The target is a bacterial GxxExxY protein, or possibly one domain of it.

Target sequence: MQQIQFIYEQLSYRIIGAIYDVYNNLGPGLKEKTYKDAITIALNKLQISFQREWCVKACYSGVVVGKRFFDFLIDNTIVLEIKIGNYYAPQHMKQTNDYLHVSKLKLAILAYFGSDRVRIKRLVNLY

Its binding site consists of a strand and the loops and helices nearby.

Starting 63-residue minibinder: MLQVDIEIRPGKVHNIAVGTPEQLELVADQFIARGAKVRPAEDATPEERAKVEAIVRKVKARQ

The two are predicted to dock like this:
Amino acid sequence: MQQIQFIYEQLSYRIIGAIYDVYNNLGPGLKEKTYKDAITIALNKLQISFQREWCVKACYSGVVVGKRFFDFLIDNTIVLEIKIGNYYAPQHMKQTNDYLHVSKLKLAILAYFGSDRVRIKRLVNLY
Amino acid sequence: MLQVDIEIRPGKVHNIAVGTPEQLELVADQFIARGAKVRPAEDATPEERAKVEAIVRKVKARQ
Repeated sequence: MQQIQFIYEQLSYRIIGAIYDVYNNLGPGLKEKTYKDAITIALNKLQISFQREWCVKACYSGVVVGKRFFDFLIDNTIVLEIKIGNYYAPQHMKQTNDYLHVSKLKLAILAYFGSDRVRIKRLVNLY
Repeated sequence: MLQVDIEIRPGKVHNIAVGTPEQLELVADQFIARGAKVRPAEDATPEERAKVEAIVRKVKARQ
């Protein structure tokens, strides 16, 4: 029986599990930094490597013409972005997708910490 | 951006967003061929929903 698999399936499930665990333990209504700090602790407990505030630069002819900081780069493969809110921010999704292209990364996870639940979106960058 | 909800098994729905209609077609084709249900994201605008439905219909016609 063939199983359907997502890009980076095992790692993405572990990250999403950590996000749910953080939300379930802390509840809604906290600051963005608080959730990020808790996610840092959760990722360390899972022994998952990551960098916080990871910078991606867009270059033209060796000159930086744009840059963006992502909240997390996990295992050098998955971007994780944390937001407080109940609704999508379309500009956030577009900007994240643009810098996935720049960095040649294939997956971003957007985690929206809302008043009643956390919402997860996967942005997939296919070449 | 185009978004789909993919139901791999009953009650397990995953959202995937991609940058182009061509990328959405690739994603939809792969999951539909493996028996997953693919539909517009729950929070899609009417315009986004119509685009996704057209692509999903096209992919299903090829299956």

The binder's second strand pairs with the target's strand at R122 and V124. Its first helix meets target I4, F6 and L126, and its N-terminal end lies against target M93 and N97. All structures and binding effects here are computed, so they are plausible estimates rather than measurements. Each variant is built on the running best, initially the starting design, and compared with it.

## Variant 1

What does N15->M do in the binder's second strand?

Prediction: The variant ranks worse. N15 lies against target K121 and hydrogen-bonds to it, while its backbone pairs with target R122. Methionine's side chain cannot replace that polar bond, which may matter, but the variant has no reliably modelled position to inspect.

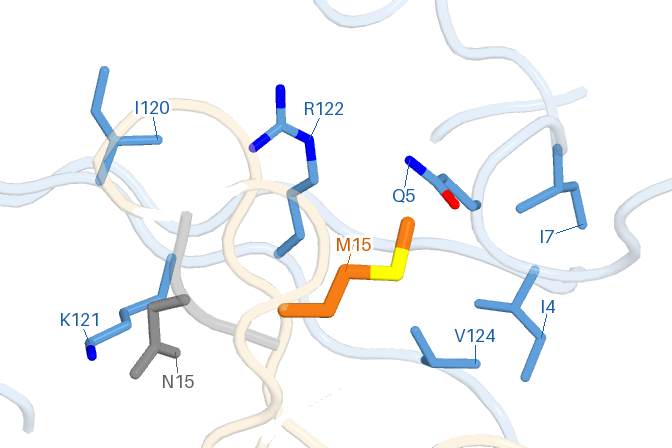
Binder mutation N15->M, with the old side chain gray, the new one orange and target residues, including I120, K121 and R122, blue. Throughout, dashed lines are the polar contacts of just the one model drawn; the text counts only contacts that most of the models share.

## Variant 2

How does F31->H, in the binder's first helix, affect binding?

Prediction: It is predicted to weaken binding. F31 rests on target I4 and F6, and with histidine the binder's placement becomes uncertain. A smaller, more polar ring probably suits this hydrophobic loop less well.

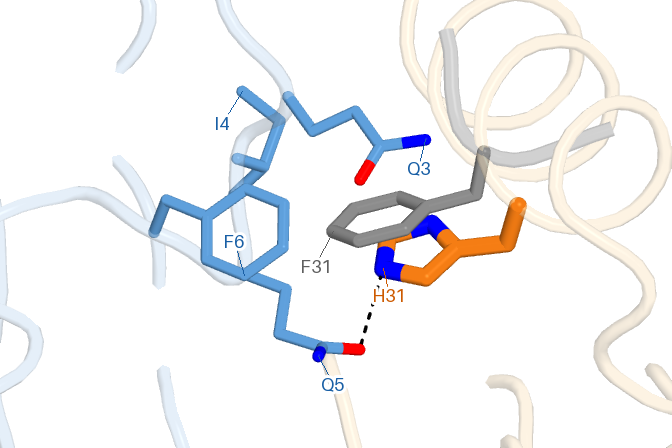
F31->H beside target I4, Q5 and F6.

## Variant 3

What follows from A17->P in the binder's second strand?

Prediction: The mutation is predicted to be damaging. A17 touches target L123 and forms backbone hydrogen bonds with target R122 and V124. No dependable complex emerges with proline, which lacks a backbone amide hydrogen and likely disrupts the strand pairing.

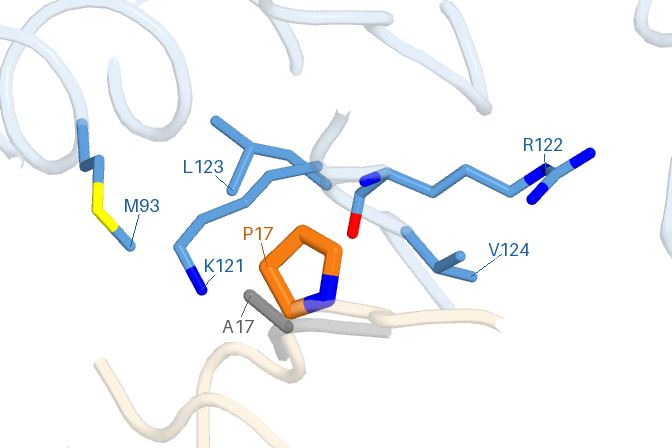
A17->P laid onto the earlier design's pose, near target R122, L123 and V124.

## Variant 4

Does V56->L, in the binder's second helix, change the ranking?

Prediction: It ranks better and becomes the running best. Neither valine nor leucine keeps a consistent contact with the target, so the interface does not explain the gain. Leucine generally favors helices more than valine does and may steady the binder's own fold.

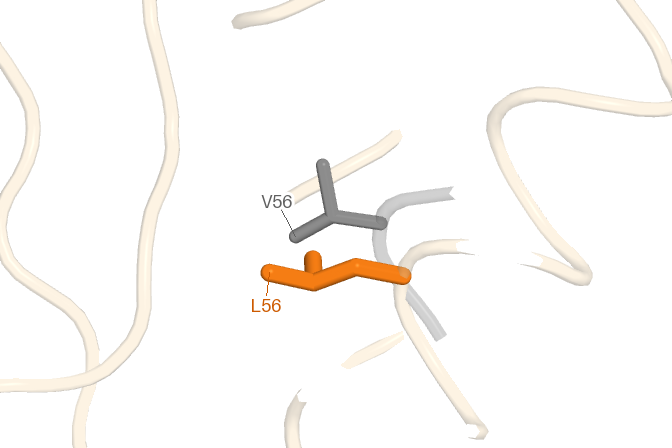
V56->L, with no target residue close enough to be drawn.

## Variant 5

How does the binder fare with Q23->Y in its first helix?

Prediction: The predicted effect is strongly negative. Q23 sits against target L126 and hydrogen-bonds to its backbone, whereas the tyrosine variant cannot be placed with confidence. A bulky, rigid ring may be unable to reproduce the amide's fit against this loop.

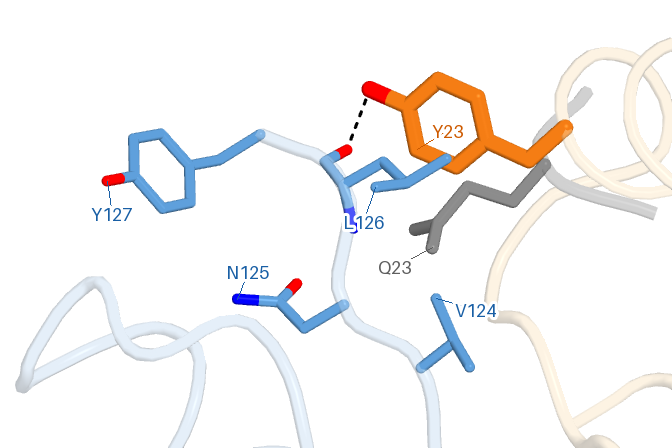
Q23->Y beside target N125, L126 and Y127.

## Variant 6

What does N15->K do in the binder's second strand?

Prediction: It is predicted to strengthen binding greatly, and it joins V56->L in the running best. Like asparagine, lysine touches target K121 and pairs through its backbone with target R122. The differences appear elsewhere: binder K12 now meets target Y13, while binder H14 hydrogen-bonds to Y13 and leans on R122. Binder M1 loses target M93 and L123, and binder I8 loses target I4. The gain may come from a reseating of the strand, since two lysines offer no charge attraction.

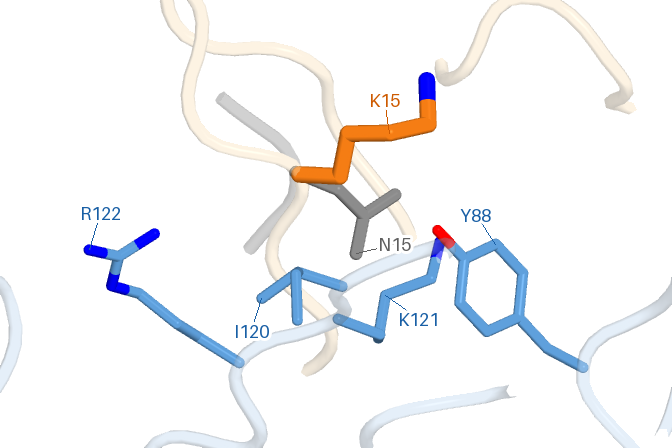
N15->K among target Y88, I120, K121 and R122.

## Variant 7

What is the effect of K12->L, earlier in the same binder strand?

Prediction: The mutation is predicted to be advantageous and is carried into the running best. K12 lies against target Y13, whereas leucine only grazes it, and binder Q30 loses contact with target I4. These losses do not account for the improvement. Leucine may simply suit the local strand better.

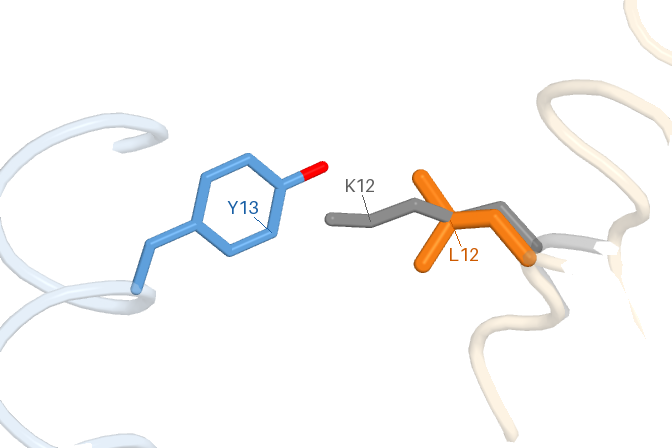
K12->L next to target Y13.

## Variant 8

How does M1->S, in the binder's N-terminal loop, compare with the running best?

Prediction: It is far inferior by the score. M1 rests on target N97, while serine only brushes target M93. Binder Q23 also trades target N125 for Y127, binder V27 loses target V124, and binder Q30 gains target Q3. Serine may be too short and polar to hold this end against the target's helix.

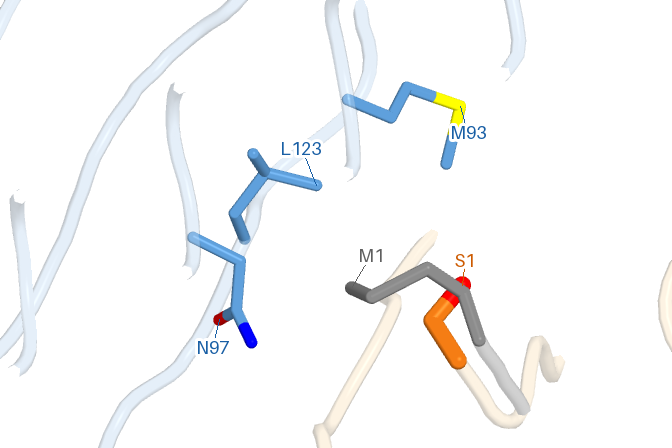
M1->S near target M93, N97 and L123.

## Variant 9

What happens with Q30->E in the binder's first helix?

Prediction: It is predicted to be tolerated, ranking about the same, and is not kept. Q30 only skims target L126, while glutamate settles against target F6. Meanwhile binder Q23 loses its hold on target N125, and binder V27 leaves target V124. The gain and losses may roughly cancel.

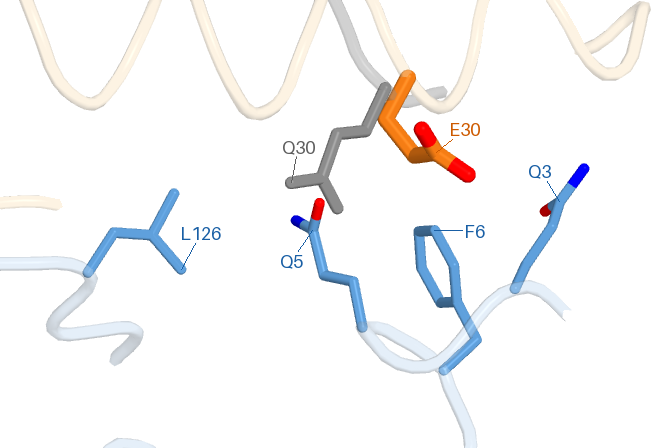
Q30->E with target Q5, F6 and L126.

## Variant 10

Where does Q3->T, in the binder's first strand, rank?

Prediction: It ranks far worse. Binder Q3 lies against target M93 and hydrogen-bonds to target K121, but threonine manages only a faint contact with K121. Although polar and well suited to strands, it is probably too short to bridge the two.

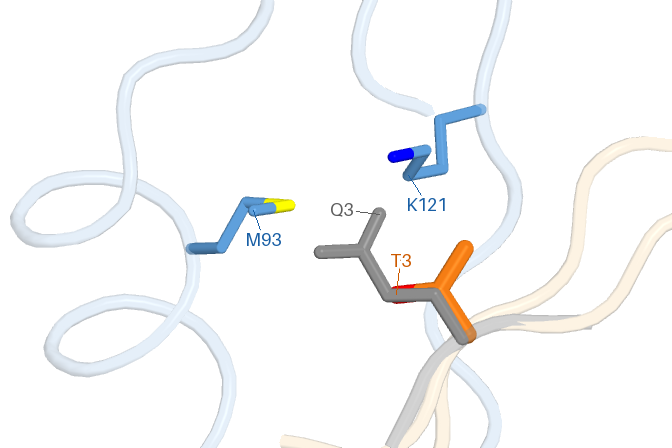
Q3->T beside target M93 and K121.

## Variant 11

How does R34->Q, in the binder's first helix, affect the design?

Prediction: The predicted effect is about neutral, and the running best keeps arginine. R34 touches target I4 and Q5 and forms a salt bridge with target E9. Glutamine retains I4 and hydrogen-bonds to the backbone of Q5. Binder I8 and F31 gain target I4, and binder I16 gains target F6, though binder Q23 loses its bond to target N125. The new contacts may make up for the salt bridge.

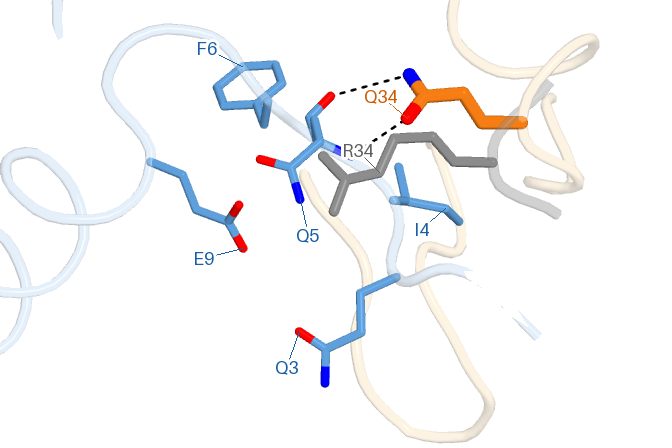
R34->Q near target I4, Q5, F6 and E9.

## Variant 12

What comes of I16->A in the binder's second strand?

Prediction: Binding is predicted to weaken. I16 touches both R122 and V124 on the target, while alanine reaches only R122. Binder K15 also loses target K121, although binder H14 gains target F6. Isoleucine's hydrophobic bulk probably helps the paired strands fit closely.

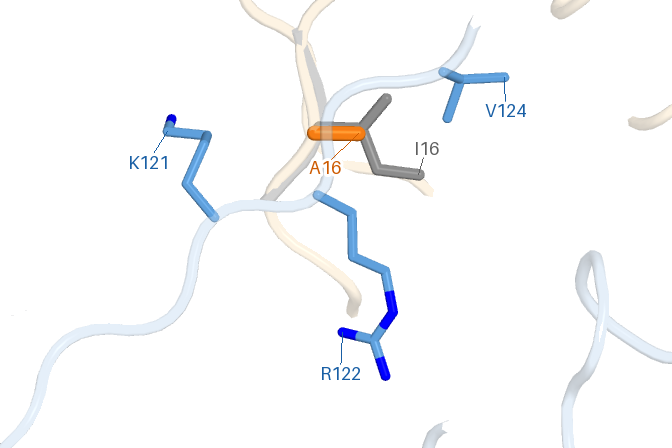
I16->A opposite target K121, R122 and V124.

## Variant 13

How does K15->M, in the same binder strand, turn out?

Prediction: It is predicted to be severely damaging. Methionine keeps both the contact with target K121 and the backbone bond to target R122, so the contacts leave the drop unexplained. It has now ranked below both asparagine and lysine, suggesting a preference for a polar tip here.

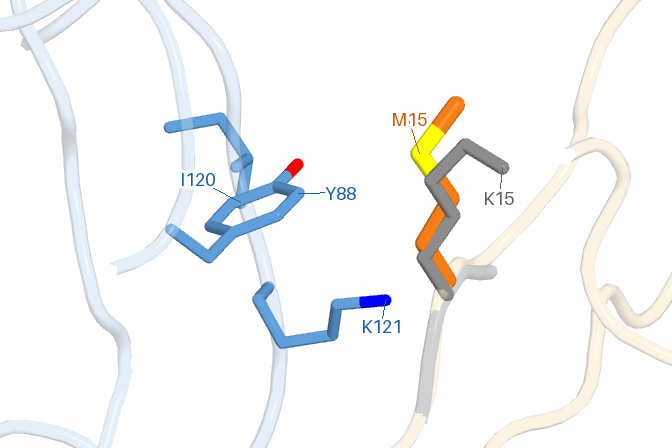
K15->M near target Y88, I120 and K121.

## Variant 14

What does Q3->H do in the binder's first strand?

Prediction: It ranks about level with the running best and is not adopted. Like glutamine, histidine touches target M93 and hydrogen-bonds to target K121, and binder R34 adds a bond to the backbone of target Q5. Set beside threonine, this suggests that the position needs both reach and a hydrogen-bonding group.

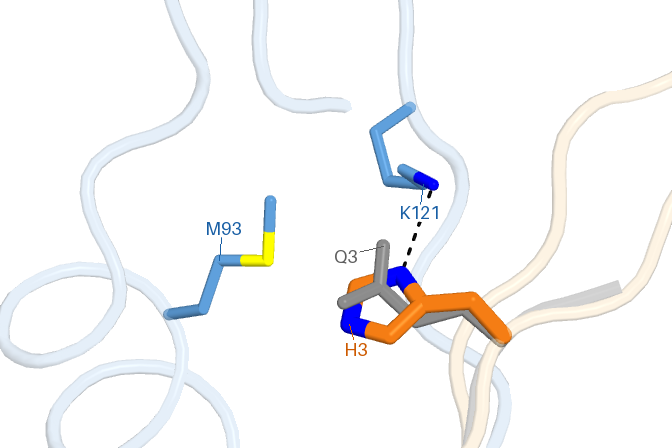
Q3->H beside target M93 and K121.

## Variant 15

What is the result of Q23->F in the binder's first helix?

Prediction: The variant is far inferior by the score. Q23 nestles against target N125 and L126, hydrogen-bonding to the former and to the backbone of the latter. Phenylalanine touches target L126 and Y127 but makes neither bond. Binder V18 and V27 also lose target V124, while binder Q30 gains a contact and hydrogen bond with target I4. As with tyrosine, a ring seems a poor substitute for the amide.

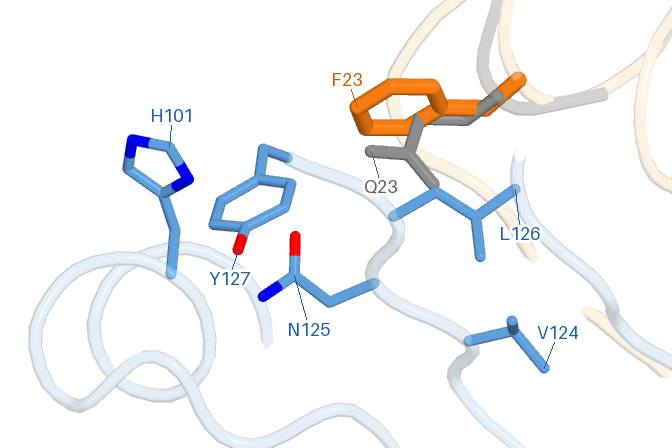
Q23->F with target V124, N125, L126 and Y127.

## Variant 16

How does the binder respond to M1->R at its N-terminus?

Prediction: The mutation is predicted to weaken binding sharply. M1 lies against target N97, and with arginine no trustworthy arrangement of the complex is found. Since short serine and long arginine both fare badly, methionine's nonpolar character may matter more than length alone.

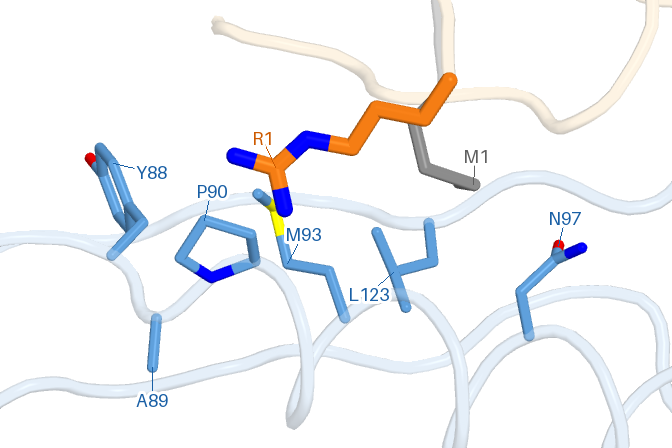
M1->R laid onto the earlier design's pose, near target P90, M93 and N97.

## Variant 17

Where does L12->Q, in the binder's second strand, leave the design?

Prediction: It ranks worse. Leucine's glancing contact with target Y13 gives way to no consistent contact, while binder I16 gains target F6. Such small changes explain little, but leucine outranks both lysine and glutamine, hinting that a hydrophobic residue suits this position.

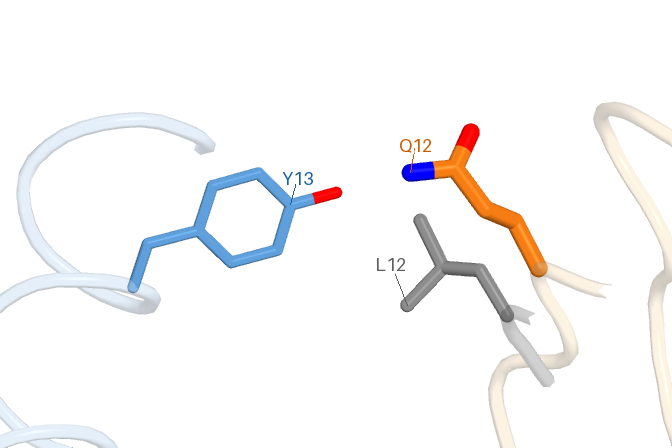
L12->Q next to target Y13.

## Variant 18

What happens with A17->H in the binder's second strand?

Prediction: The predicted effect is large and negative. In the running best, A17 touches target K121 and pairs through its backbone with target R122 and V124. Histidine leaves the binder's placement unresolved. Unlike proline it keeps the backbone amide hydrogen, so the likelier problem is a ring crowding the paired strands.

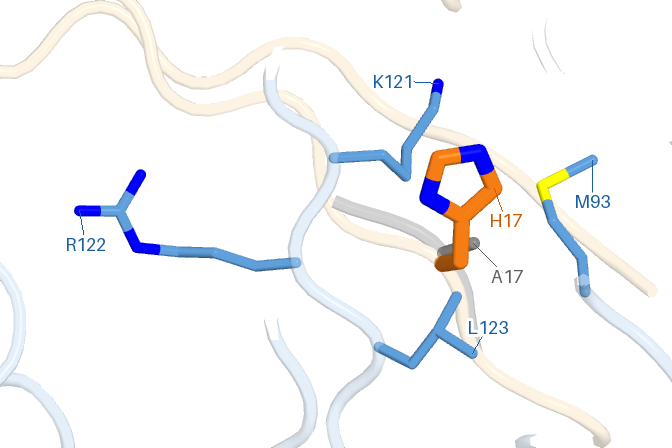
A17->H laid onto the earlier design's pose, near target M93, K121, R122 and L123.

## The overall best

The best design is variant 7, which carries K12->L/N15->K/V56->L. It ranks far better than the start, and its interface is predicted with confidence.

Final sequence: MLQVDIEIRPGLVHKIAVGTPEQLELVADQFIARGAKVRPAEDATPEERAKVEAILRKVKARQ

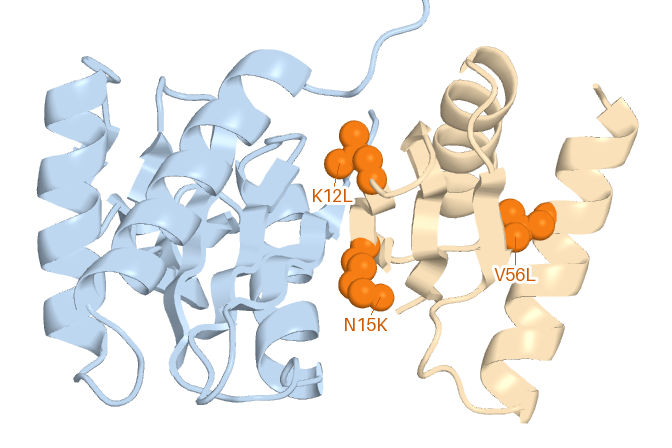
The whole final complex, with the target pale blue, the binder pale orange and the side chains that differ from the start as orange spheres.

## What this target wants

The predictions favor a binder strand whose positions 15 and 17 pair with the backbone of target R122 and V124. Along it, they prefer lysine at 15, a substantial hydrophobic residue at 16 and small alanine at 17. Binder H14 adds contacts with target Y13 and R122, though no variant tests it.

Around that strand, the favored binder has methionine at 1 against target N97, and glutamine or histidine at 3 to reach target M93 and K121. Its first helix offers glutamine at 23 for hydrogen bonds to target N125 and L126, and phenylalanine at 31 against target F6. Leucines at binder positions 12 and 56 improve the ranking with little or no target contact, while 30 accepts glutamate and 34 accepts glutamine.

The predictions disfavor binders with serine or arginine at 1, threonine at 3, lysine or glutamine at 12, methionine at 15, alanine at 16, proline or histidine at 17, aromatic rings at 23 and histidine at 31.